# Designing an antibody Fv against a YdeI/OmpD-associated family protein

A lone aspartate supplies the only acidic side chain in this site, a surface of helices and loops rich in aromatic residues, methionines and prolines. The target is a YdeI/OmpD-associated family protein from Devosiaceae, possibly just one domain of it.

Target sequence: MEPFVAEALEQRGVRAQYDARPPYQRNDYLLWINKAKLDDTKQKRLAQMLDELENGGVYMNMAWNG

Starting design: VH: QVQLLESGGKLVKPGGSLRLSCAASGFTISKYWMIWIRQAPGKGLEWISYIHGRIDFTIYADSLMGRFTISRDNAKNSLYLQMNSLRTEDTAVYYCARVEFYKNENGNQTYIISHWGQGTLVTVSS VL: DIVMTQSPLSLPVTPGEPASISCRSSQSLVVGKRNNYLEWYLQKPGQSPQLLIYLGSNRYSGVPDRFSGSGSGTDFTLKISRVEAEDAGVYYCMQVYNNPNTFGGGTKVEIK

In silico complex, binder last:
């Protein structure tokens, strides 16, 4: 996990929600954010992960109830 | 009514290329993860690659060494697998399949491979 | 990669008798107390695979109750209480704990 992702999880207060996700979701989020070539795209993907963790019920734009 | 129909499997020589297609009906592929799985003759199932239905996200088995590319065309409701630098060990029946989230009565949730096509045979032989 | 090991490789069964298939993973598939990310599939002769069991023990829609899954963590079992002729085929366990998803080598159930 890159430091800026770990810091954002703590700052947003959703680290516990992240750790409670299945490993495939955790790893998919990190891979998706890291694949972005542009910093703006990285930040957009990070923000989406944080929102989905905070609100629940969604994993990468698809319904998930966990 | 959910149906997946693979096509394009044929005999090719080693080093050749081949594109497989998967036509979906009865659902919209943009709402699901779609996956390719193969089965060599007389052998078990092997995961190849999956693609997210809406966002730009794909994952490949490391064993493919970048030779295969999964793609989709949401307007045609179709999934594709481009196979390059084919080897004899790529001889297999190739399945496309739909992945969806599914939950039990207690609300616990996983993803499942809910619907499979009939498969298309790729034979790589000199 | 998570290695999935099935036993036995082949299982001849007389109709009406029980069958038991073992699957072991190289690491734990449990999240929390009860979420085992392990599935069972059946591939009947000449057909594509079909889902039987998800989350280690839950029967998929339409699957007869003679099929049951059990186990947790690294050791899993599929049981068929009374085998019928239509149950012949190759049974696969698959982990959905992490990518890449991996399958066991399969167990061929043959009707004697």
């Amino acid at each position: 996990m890159e430091p800026f992702v770990a810091e954002a999880l703590e700052q947003r207060g959703v680290r516990a929600q992240y750790d409670a996700r299945p490993p495939y979701q955790r790893n998919d989020y990190l891979l998706w954010i890291n694949k972005a070539k542009l910093d703006d795209t990285k930040q957009k993907r990070l923000a989406q992960m944080l929102d989905e963790l905070e609100n629940g019920g969604v994993y990468m734009n698809m319904a998930w109830n966990g | 009514q959910v149906q997946l129909l693979e096509s394009g499997g044929k005999l090719v020589k080693p080093g050749g290329s081949l594109r497989l297609s998967c036509a979906a009906s009865g659902f919209t592929i943009s709402k699901y993860w779609m996956i390719w799985i193969r089965q060599a003759p007389g052998k078990g199932l092997e995961w190849i690659s999956y693609i997210h239905g809406r966002i730009d996200f794909t994952i490949y088995a490391d064993s493919l060494m970048g030779r295969f590319t999964i793609s989709r065309d949401n307007a045609k409701n179709s999934l594709y697998l481009q196979m390059n630098s084919l080897r004899t060990e790529d001889t297999a029946v190739y399945y496309c399949a739909r992945v969806e989230f599914y939950k039990n009565e207690n609300g616990n949730q996983t993803y499942i491979i809910s619907h499979w096509g009939q498969g298309t045979l790729v034979t790589v032989s000199s | 990669d998570i290695v999935m090991t099935q036993s036995p490789l082949s299982l001849p069964v007389t109709p009406g008798e029980p069958a038991s298939i073992s699957c072991r993973s190289s690491q734990s598939l449990v999240v929390g107390k009860r979420n085992n990310y392990l599935e069972w599939y059946l591939q009947k002769p000449g057909q594509s695979p079909q889902l039987l069991i998800y989350l280690g023990s839950n029967r998929y829609s339409g699957v007869p109750d003679r099929f049951s899954g059990s186990g947790s963590g690294t050791d899993f079992t599929l049981k068929i209480s009374r085998v019928e002729a239509e149950d012949a085929g190759v049974y696969y366990c698959m982990q959905v704990y992490n990518n890449p998803n991996t399958f066991g080598g399969g167990t061929k159930v043959e009707i004697k």

All structures here are modelled, and every effect on binding comes from calculation rather than measurement. Binder residues carry the label VH or VL, and unlabelled residues belong to the target. Numbering runs sequentially along each chain, without an antibody numbering scheme. Each variant is made from the best design so far and compared with it, and only changes predicted to strengthen binding are kept.

## VL V31Y

Problem: VL V31, in CDR-L1, only grazes the target's A20 and P23. What does a larger, aromatic tyrosine do here?

Solution: The change is predicted to leave binding about the same. The variant has no reliable pose, so whether the ring finds a partner is unknown.

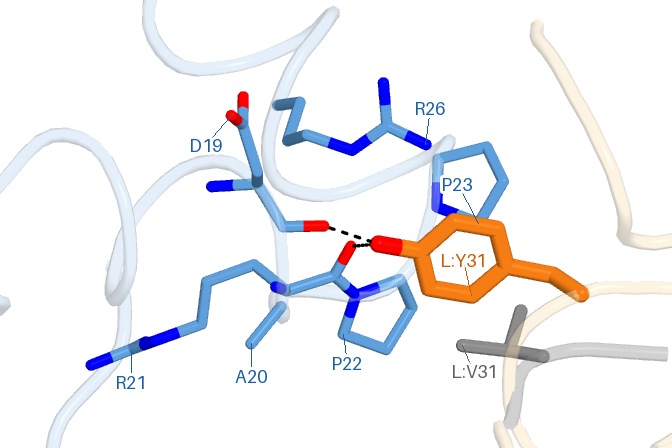
VL V31Y near A20, P22 and P23, with the old side chain gray, the new one orange and target residues blue. The close-ups each come from a single predicted structure, whose polar contacts are dashed; the text goes by what most predictions agree on, which may be fewer bonds.

## VH F57Y and VL Y97R

Problem: VH F57, in CDR-H2, lies against D28, L31, W32 and M60. VL Y97, in CDR-L3, rests on P23 and shares a backbone hydrogen bond with Y24. What if they become tyrosine and arginine?

Solution: Together they are predicted to weaken binding. No dependable structure emerges. A hydroxyl among largely nonpolar neighbours may be costly, as may losing the ring beside P23.

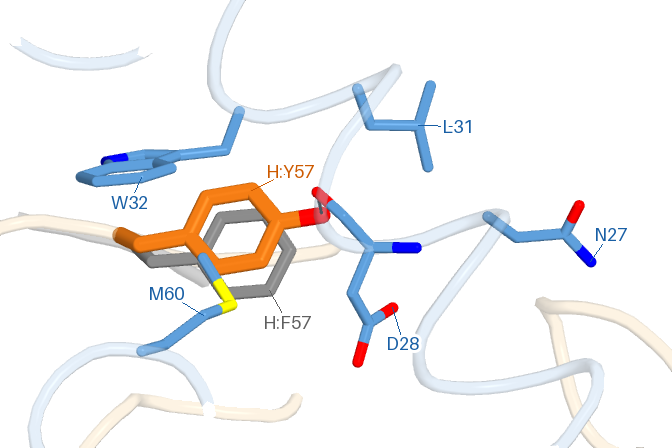
VH F57Y with the target's D28, L31, W32 and M60.

## VH Y111I and VL Y37M

Problem: VH Y111, in CDR-H3, touches Y24, and VL Y37, in CDR-L1, touches P22. How do isoleucine and methionine compare?

Solution: Predicted binding hardly moves. The new contacts are uncertain, but nonpolar bulk may be enough at both positions in this design.

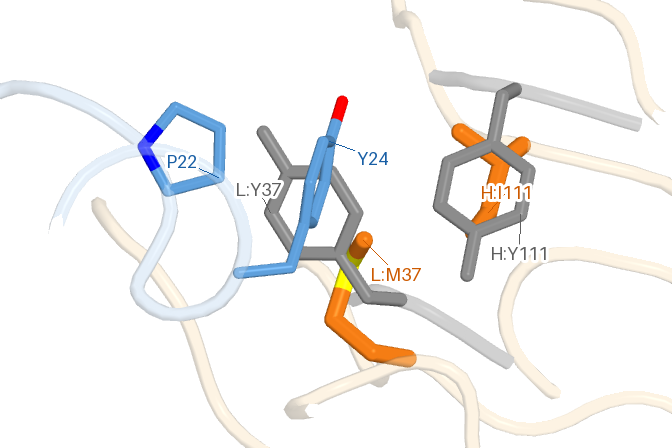
VH Y111I and VL Y37M with the target's P22 and Y24.

## VL R34E and VL N99T

Problem: VL R34, in CDR-L1, has no lasting target contact, while VL N99, in CDR-L3, hydrogen-bonds to D28. What follows from glutamate and threonine here?

Solution: The pair is predicted to have little effect on binding. VL T99 keeps the bond to D28 and VL E34 remains unengaged, although VH F101 loses contact with W64. A hydroxyl seems able to replace the amide as a donor.

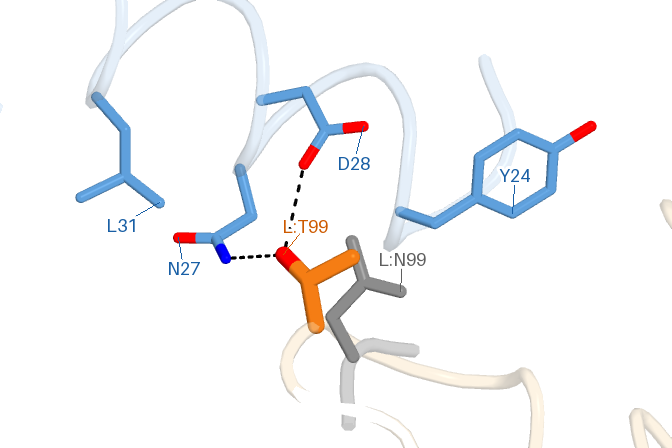
VL N99T with the target's Y24, N27, D28 and L31.

## VL Y97S

Problem: VL Y97 meets P23 and bonds to Y24 through its backbone. What happens when it alone becomes serine?

Solution: Serine is predicted to weaken binding. The pose is unresolved. Since serine could still form a backbone bond, the likelier loss is the ring, as aromatic faces stack well on proline.

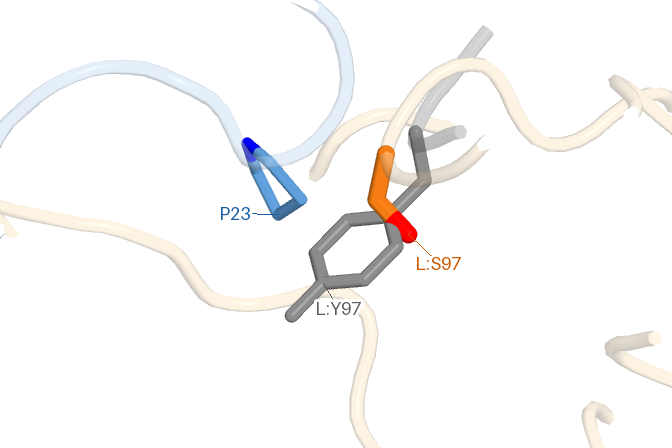
VL Y97S with the target's P23.

## VL V96G

Problem: VL V96, in CDR-L3, only brushes Y24. What does removing its side chain do?

Solution: This change is predicted to strengthen binding greatly, and it is kept. VL G96 still only brushes Y24, but VH Y111 now lies against Y59 and W64 and hydrogen-bonds to the A63 backbone. VH H52 stops packing against M60, as does VH F101 against Y59. Glycine may provide room or flexibility that lets CDR-H3 settle differently.

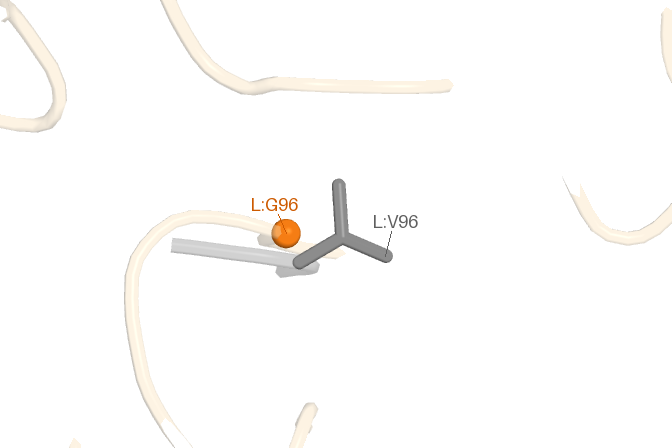
VL V96G, with no target residue near enough to be drawn.

## VH G53F and VH F101L

Problem: VH G53, in CDR-H2, just reaches M62, and VH F101, in CDR-H3, covers A63 and W64. How do phenylalanine and leucine fare in their places?

Solution: The variant is predicted to weaken binding sharply. It yields no trustworthy pose. Crowding in CDR-H2 and loss of an aromatic partner for W64 are both plausible, but cannot be separated.

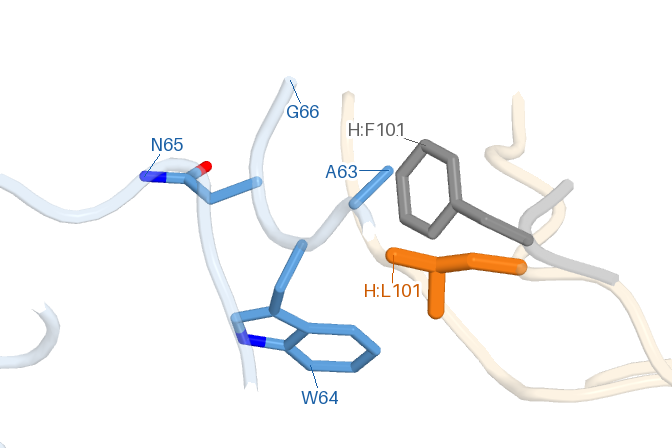
VH F101L, with the variant laid onto the earlier design's pose beside A63, W64 and N65.

## VH F57K and VL N98V

Problem: VH F57 sits among D28, L31, W32 and M60, and VL N98, in CDR-L3, hydrogen-bonds to N27. What comes of lysine and valine here?

Solution: These changes are predicted to weaken binding greatly. The geometry is uncertain. Despite the nearby D28, lysine probably suits this mostly hydrophobic patch poorly, and valine's side chain cannot hydrogen-bond. Either could contribute.

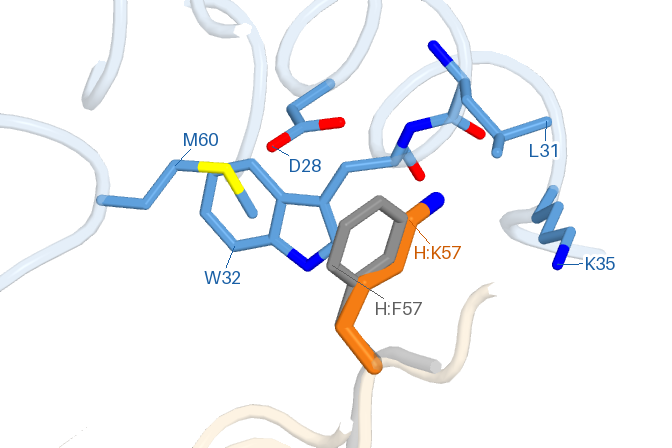
VH F57K, with the variant laid onto the earlier design's pose beside D28, L31, W32 and M60.

## VH Q109S

Problem: VH Q109, in CDR-H3, leans on W64 and N65, hydrogen-bonding to both the side chain and backbone of N65. How does the shorter serine compare?

Solution: It is predicted to strengthen binding and joins VL V96G in the best design so far. VH S109 retains only a hydrogen bond to N65. Elsewhere, VH F101 gains contact with N65, VH W33 with M60 and VL N98 with P23, while VL V31 leaves P23. A smaller polar residue may let its neighbours approach more closely.

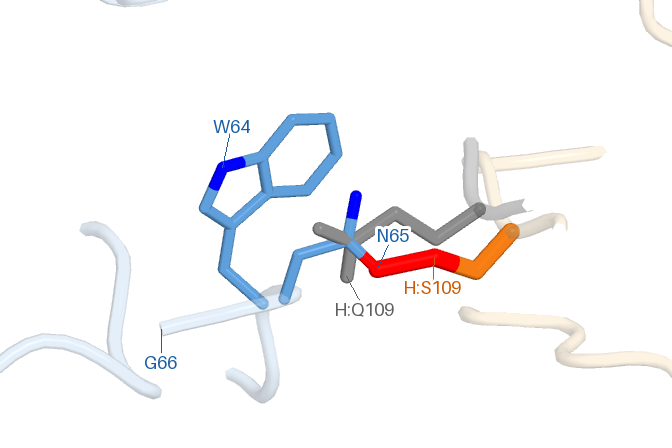
VH Q109S with the target's W64, N65 and G66.

## VH Y111R

Problem: VH Y111 rests against Y59 and W64 and bonds to the A63 backbone. What does arginine do in its place?

Solution: Arginine is predicted to weaken binding markedly. It touches Y24 instead of the tyrosine's partners. VH F101 trades A63 and N65 for Y59, VH S109 shifts its bond to the N65 backbone, and VH K103 meets N65. In this setting, the rearranged loop apparently fails to make up for the tyrosine.

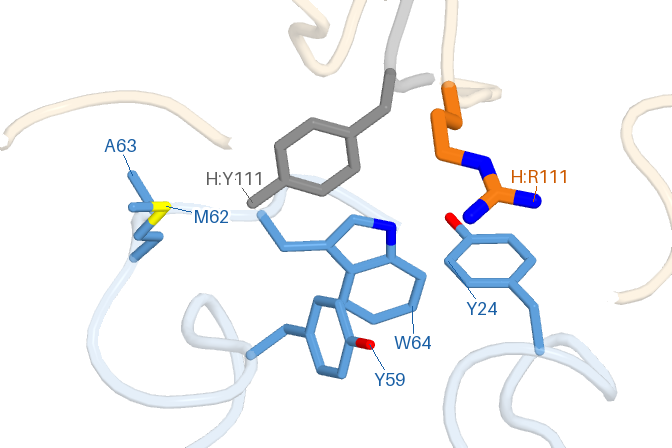
VH Y111R with the target's Y24, Y59, A63 and W64.

## VH Y111R and VL N99S

Problem: VH Y111 engages Y59, A63 and W64, and VL N99 bonds to D28. What if arginine at the first comes with serine at the second?

Solution: The combination is predicted to weaken binding greatly. VH R111 touches Y24 and forms a salt bridge with D28, to which VL S99 also hydrogen-bonds. VH F101 moves from A63 and N65 to Y24 and Y59, and VH S109 loses its bond to N65. The new charge pair seems insufficient to offset losses along the target's C-terminal loop.

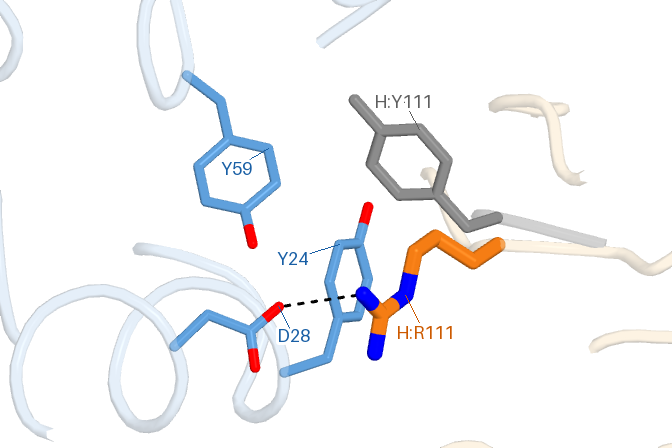
VH Y111R, with the old binder laid onto the new pose beside Y24, D28 and Y59.

## VH R54K

Problem: VH R54, in CDR-H2, skims N61. What is the effect of lysine?

Solution: Binding is predicted to stay much the same. Lysine keeps the charge and makes no persistent contact, suggesting that the arginine's light touch contributes little.

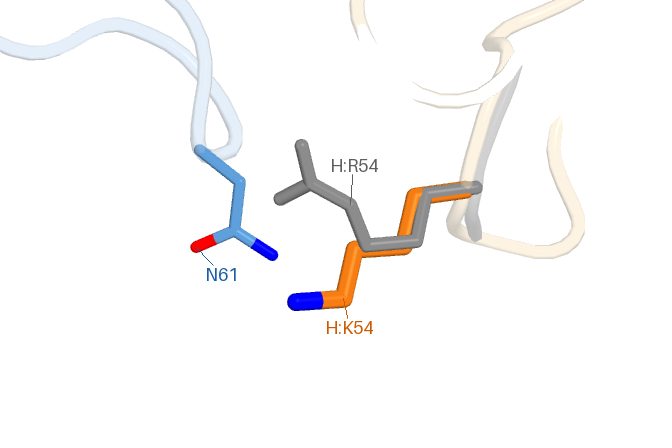
VH R54K with the target's N61.

## VH G53D

Problem: VH G53 has only marginal contact with M62. What happens when it becomes aspartate?

Solution: This single change is predicted to weaken binding severely. No reliable contacts are available to explain it. The loop may need glycine's small size or backbone freedom, which would also fit the earlier variant containing VH G53F.

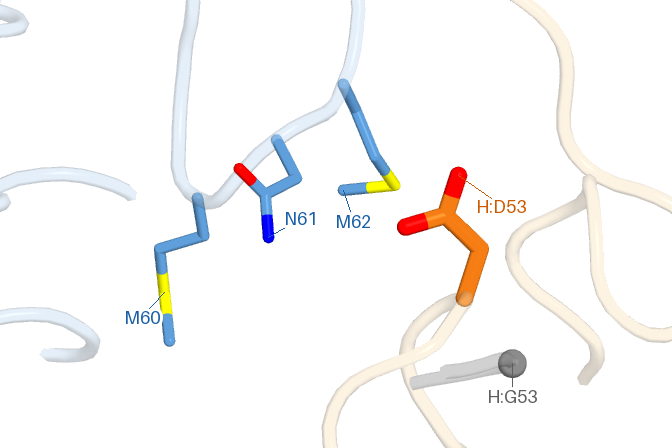
VH G53D with the target's M60, N61 and M62.

## VH K31N

Problem: VH K31, in CDR-H1, lightly touches M62. What does a neutral asparagine do?

Solution: No appreciable shift in binding is predicted. The touch on M62 stays faint, and VL Y37 gains contact with Y24. The positive charge appears dispensable.

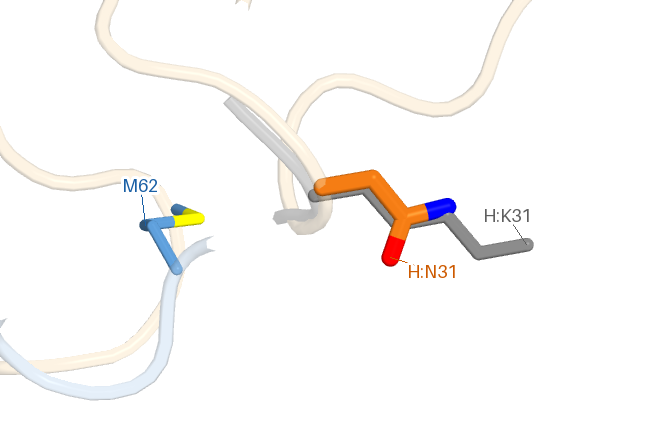
VH K31N with the target's M62.

## VH H52N and VH Y111R

Problem: VH H52, in CDR-H2, bonds to the M60 backbone and lies against M62, while VH Y111 engages Y59, A63 and W64. How do asparagine and arginine fare together?

Solution: They are predicted to leave binding about unchanged. VH N52 preserves the histidine's contacts, and VH R111 touches Y24. VH F101 leaves A63 and N65 for Y24, VL V31 leaves P22, and VH R54 and VH I55 gain contact with N61. Since VH Y111R alone is so costly, VH H52N appears to compensate, perhaps by seating CDR-H2 closer to N61. Its effect alone is untested.

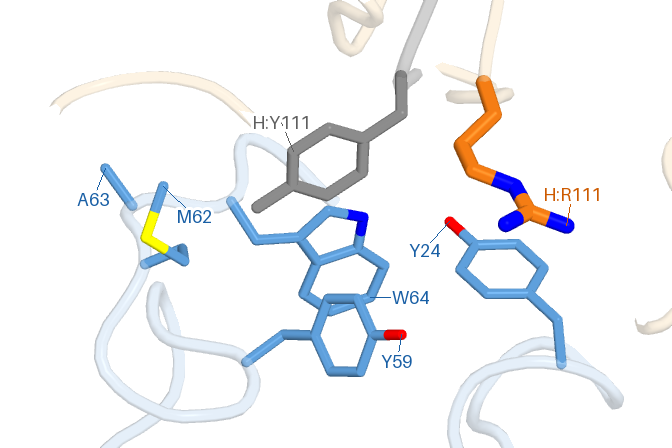
VH Y111R with the target's Y24, Y59, M62, A63 and W64.

## VH Y32N

Problem: VH Y32, in CDR-H1, scarcely reaches M62. What follows from trading its ring for asparagine's amide?

Solution: Predicted binding holds roughly level. VH N32 is just as peripheral, and VL Y37 picks up Y24. The ring probably adds little to the interface.

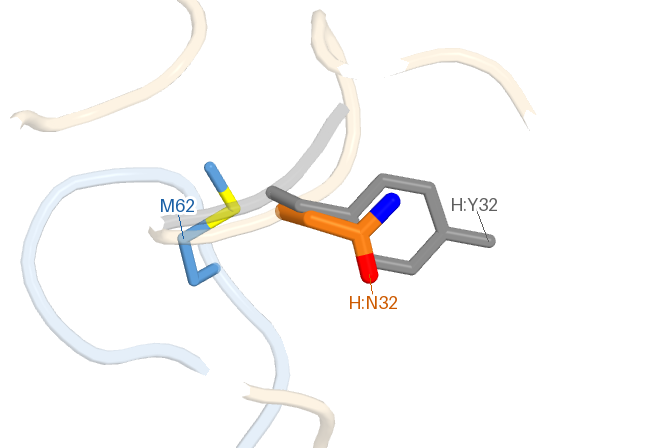
VH Y32N with the target's M62.

## VH H52F

Problem: VH H52 contacts M62 and hydrogen-bonds to the M60 backbone. How does phenylalanine compare?

Solution: Phenylalanine is predicted to weaken binding greatly. The pose is unreliable, but this larger ring cannot make the hydrogen bond that histidine and asparagine both provide, which may explain the loss.

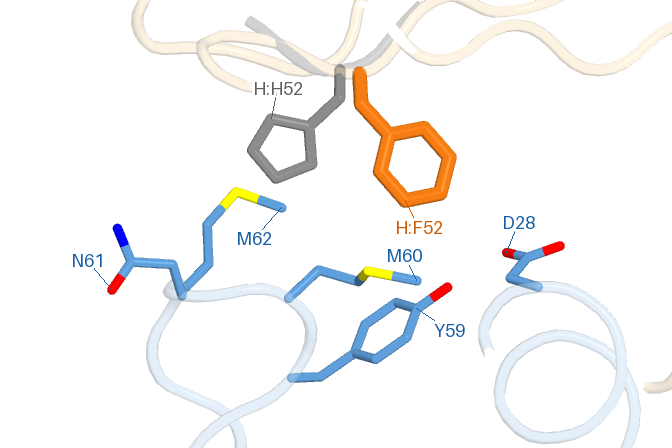
VH H52F with the target's Y59, M60, N61 and M62.

## VH Y50R and VL N98Q

Problem: VH Y50, in CDR-H2, hydrogen-bonds to D28 in the starting design but now only grazes it. VL N98 touches P23 and bonds to N27. What do arginine and glutamine bring?

Solution: The pair is predicted to strengthen binding, and both changes are kept. VH R50 forms a salt bridge with D28. VL Q98 merely brushes P23 and Y24, without the bond to N27, and VH W33 loses contact with M60. The salt bridge is a plausible source of the gain, although neither change is tested alone.

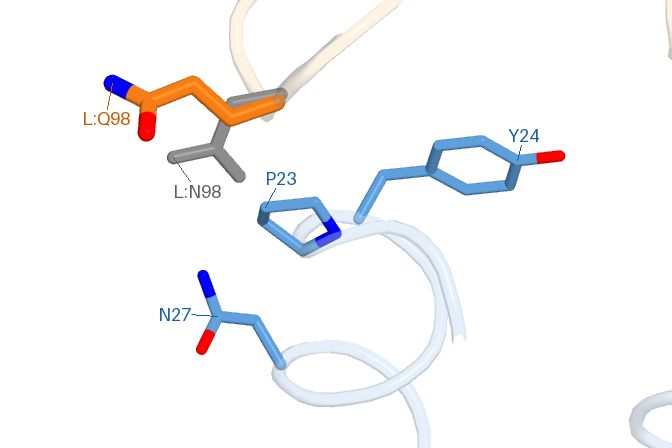
VL N98Q with the target's P23, Y24 and N27.

## The resulting design

The best design overall carries VL V96G, VH Q109S, VH Y50R and VL N98Q. Together they are predicted to strengthen binding greatly over the start, and the interface is modelled with confidence.

Final design: VH: QVQLLESGGKLVKPGGSLRLSCAASGFTISKYWMIWIRQAPGKGLEWISRIHGRIDFTIYADSLMGRFTISRDNAKNSLYLQMNSLRTEDTAVYYCARVEFYKNENGNSTYIISHWGQGTLVTVSS VL: DIVMTQSPLSLPVTPGEPASISCRSSQSLVVGKRNNYLEWYLQKPGQSPQLLIYLGSNRYSGVPDRFSGSGSGTDFTLKISRVEAEDAGVYYCMQGYQNPNTFGGGTKVEIK

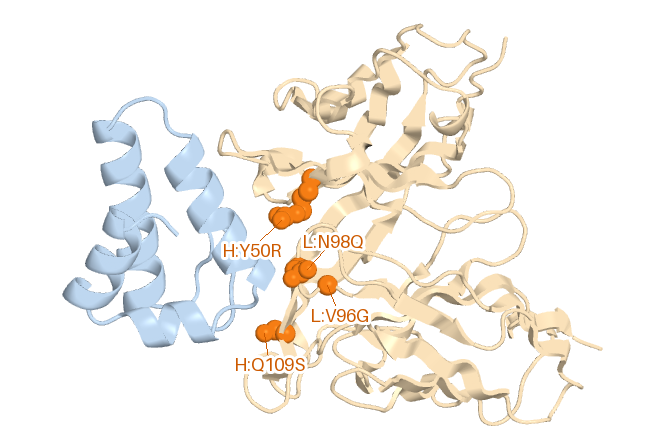
The whole final complex, with the target pale blue, the binder pale orange and side chains that differ from the start as orange spheres.

## What this target wants from a binder

On the helical surface, the predictions favor hydrophobic cover beside polar partners for the aspartate. VH F57 spans L31, W32 and M60, supported by VH I55, while the VH T58 backbone bonds to K35. D28 takes a positive charge from VH R50 and a hydrogen bond from VL N99, a bond that threonine or serine can also make. At the prolines, an aromatic VL Y97 is favored against P23, with VL V31 and VL Y37 meeting P22.

Along the C-terminal loop, the modelled interface relies on rings: VH W33 against Y59 and M62, VH F101 against A63 to N65, and VH Y111 against Y59 and W64, with a bond to the A63 backbone. Small residues, VL G96 and VH S109, appear to help these rings settle. VH position 52 favors a compact polar side chain that can bond to the M60 backbone.

The predictions argue against replacing VH G53, putting phenylalanine at VH position 52, shrinking VL Y97 to serine, or introducing VH Y111R without a compensating change. Polar replacements for VH F57 are also suspect, though tested only in pairs. The peripheral changes tried at VH K31, VH Y32, VH R54 and VL V31 make little predicted difference. Faint contact is no guarantee of a small effect, however, as VH G53D and VL V96G show in opposite directions.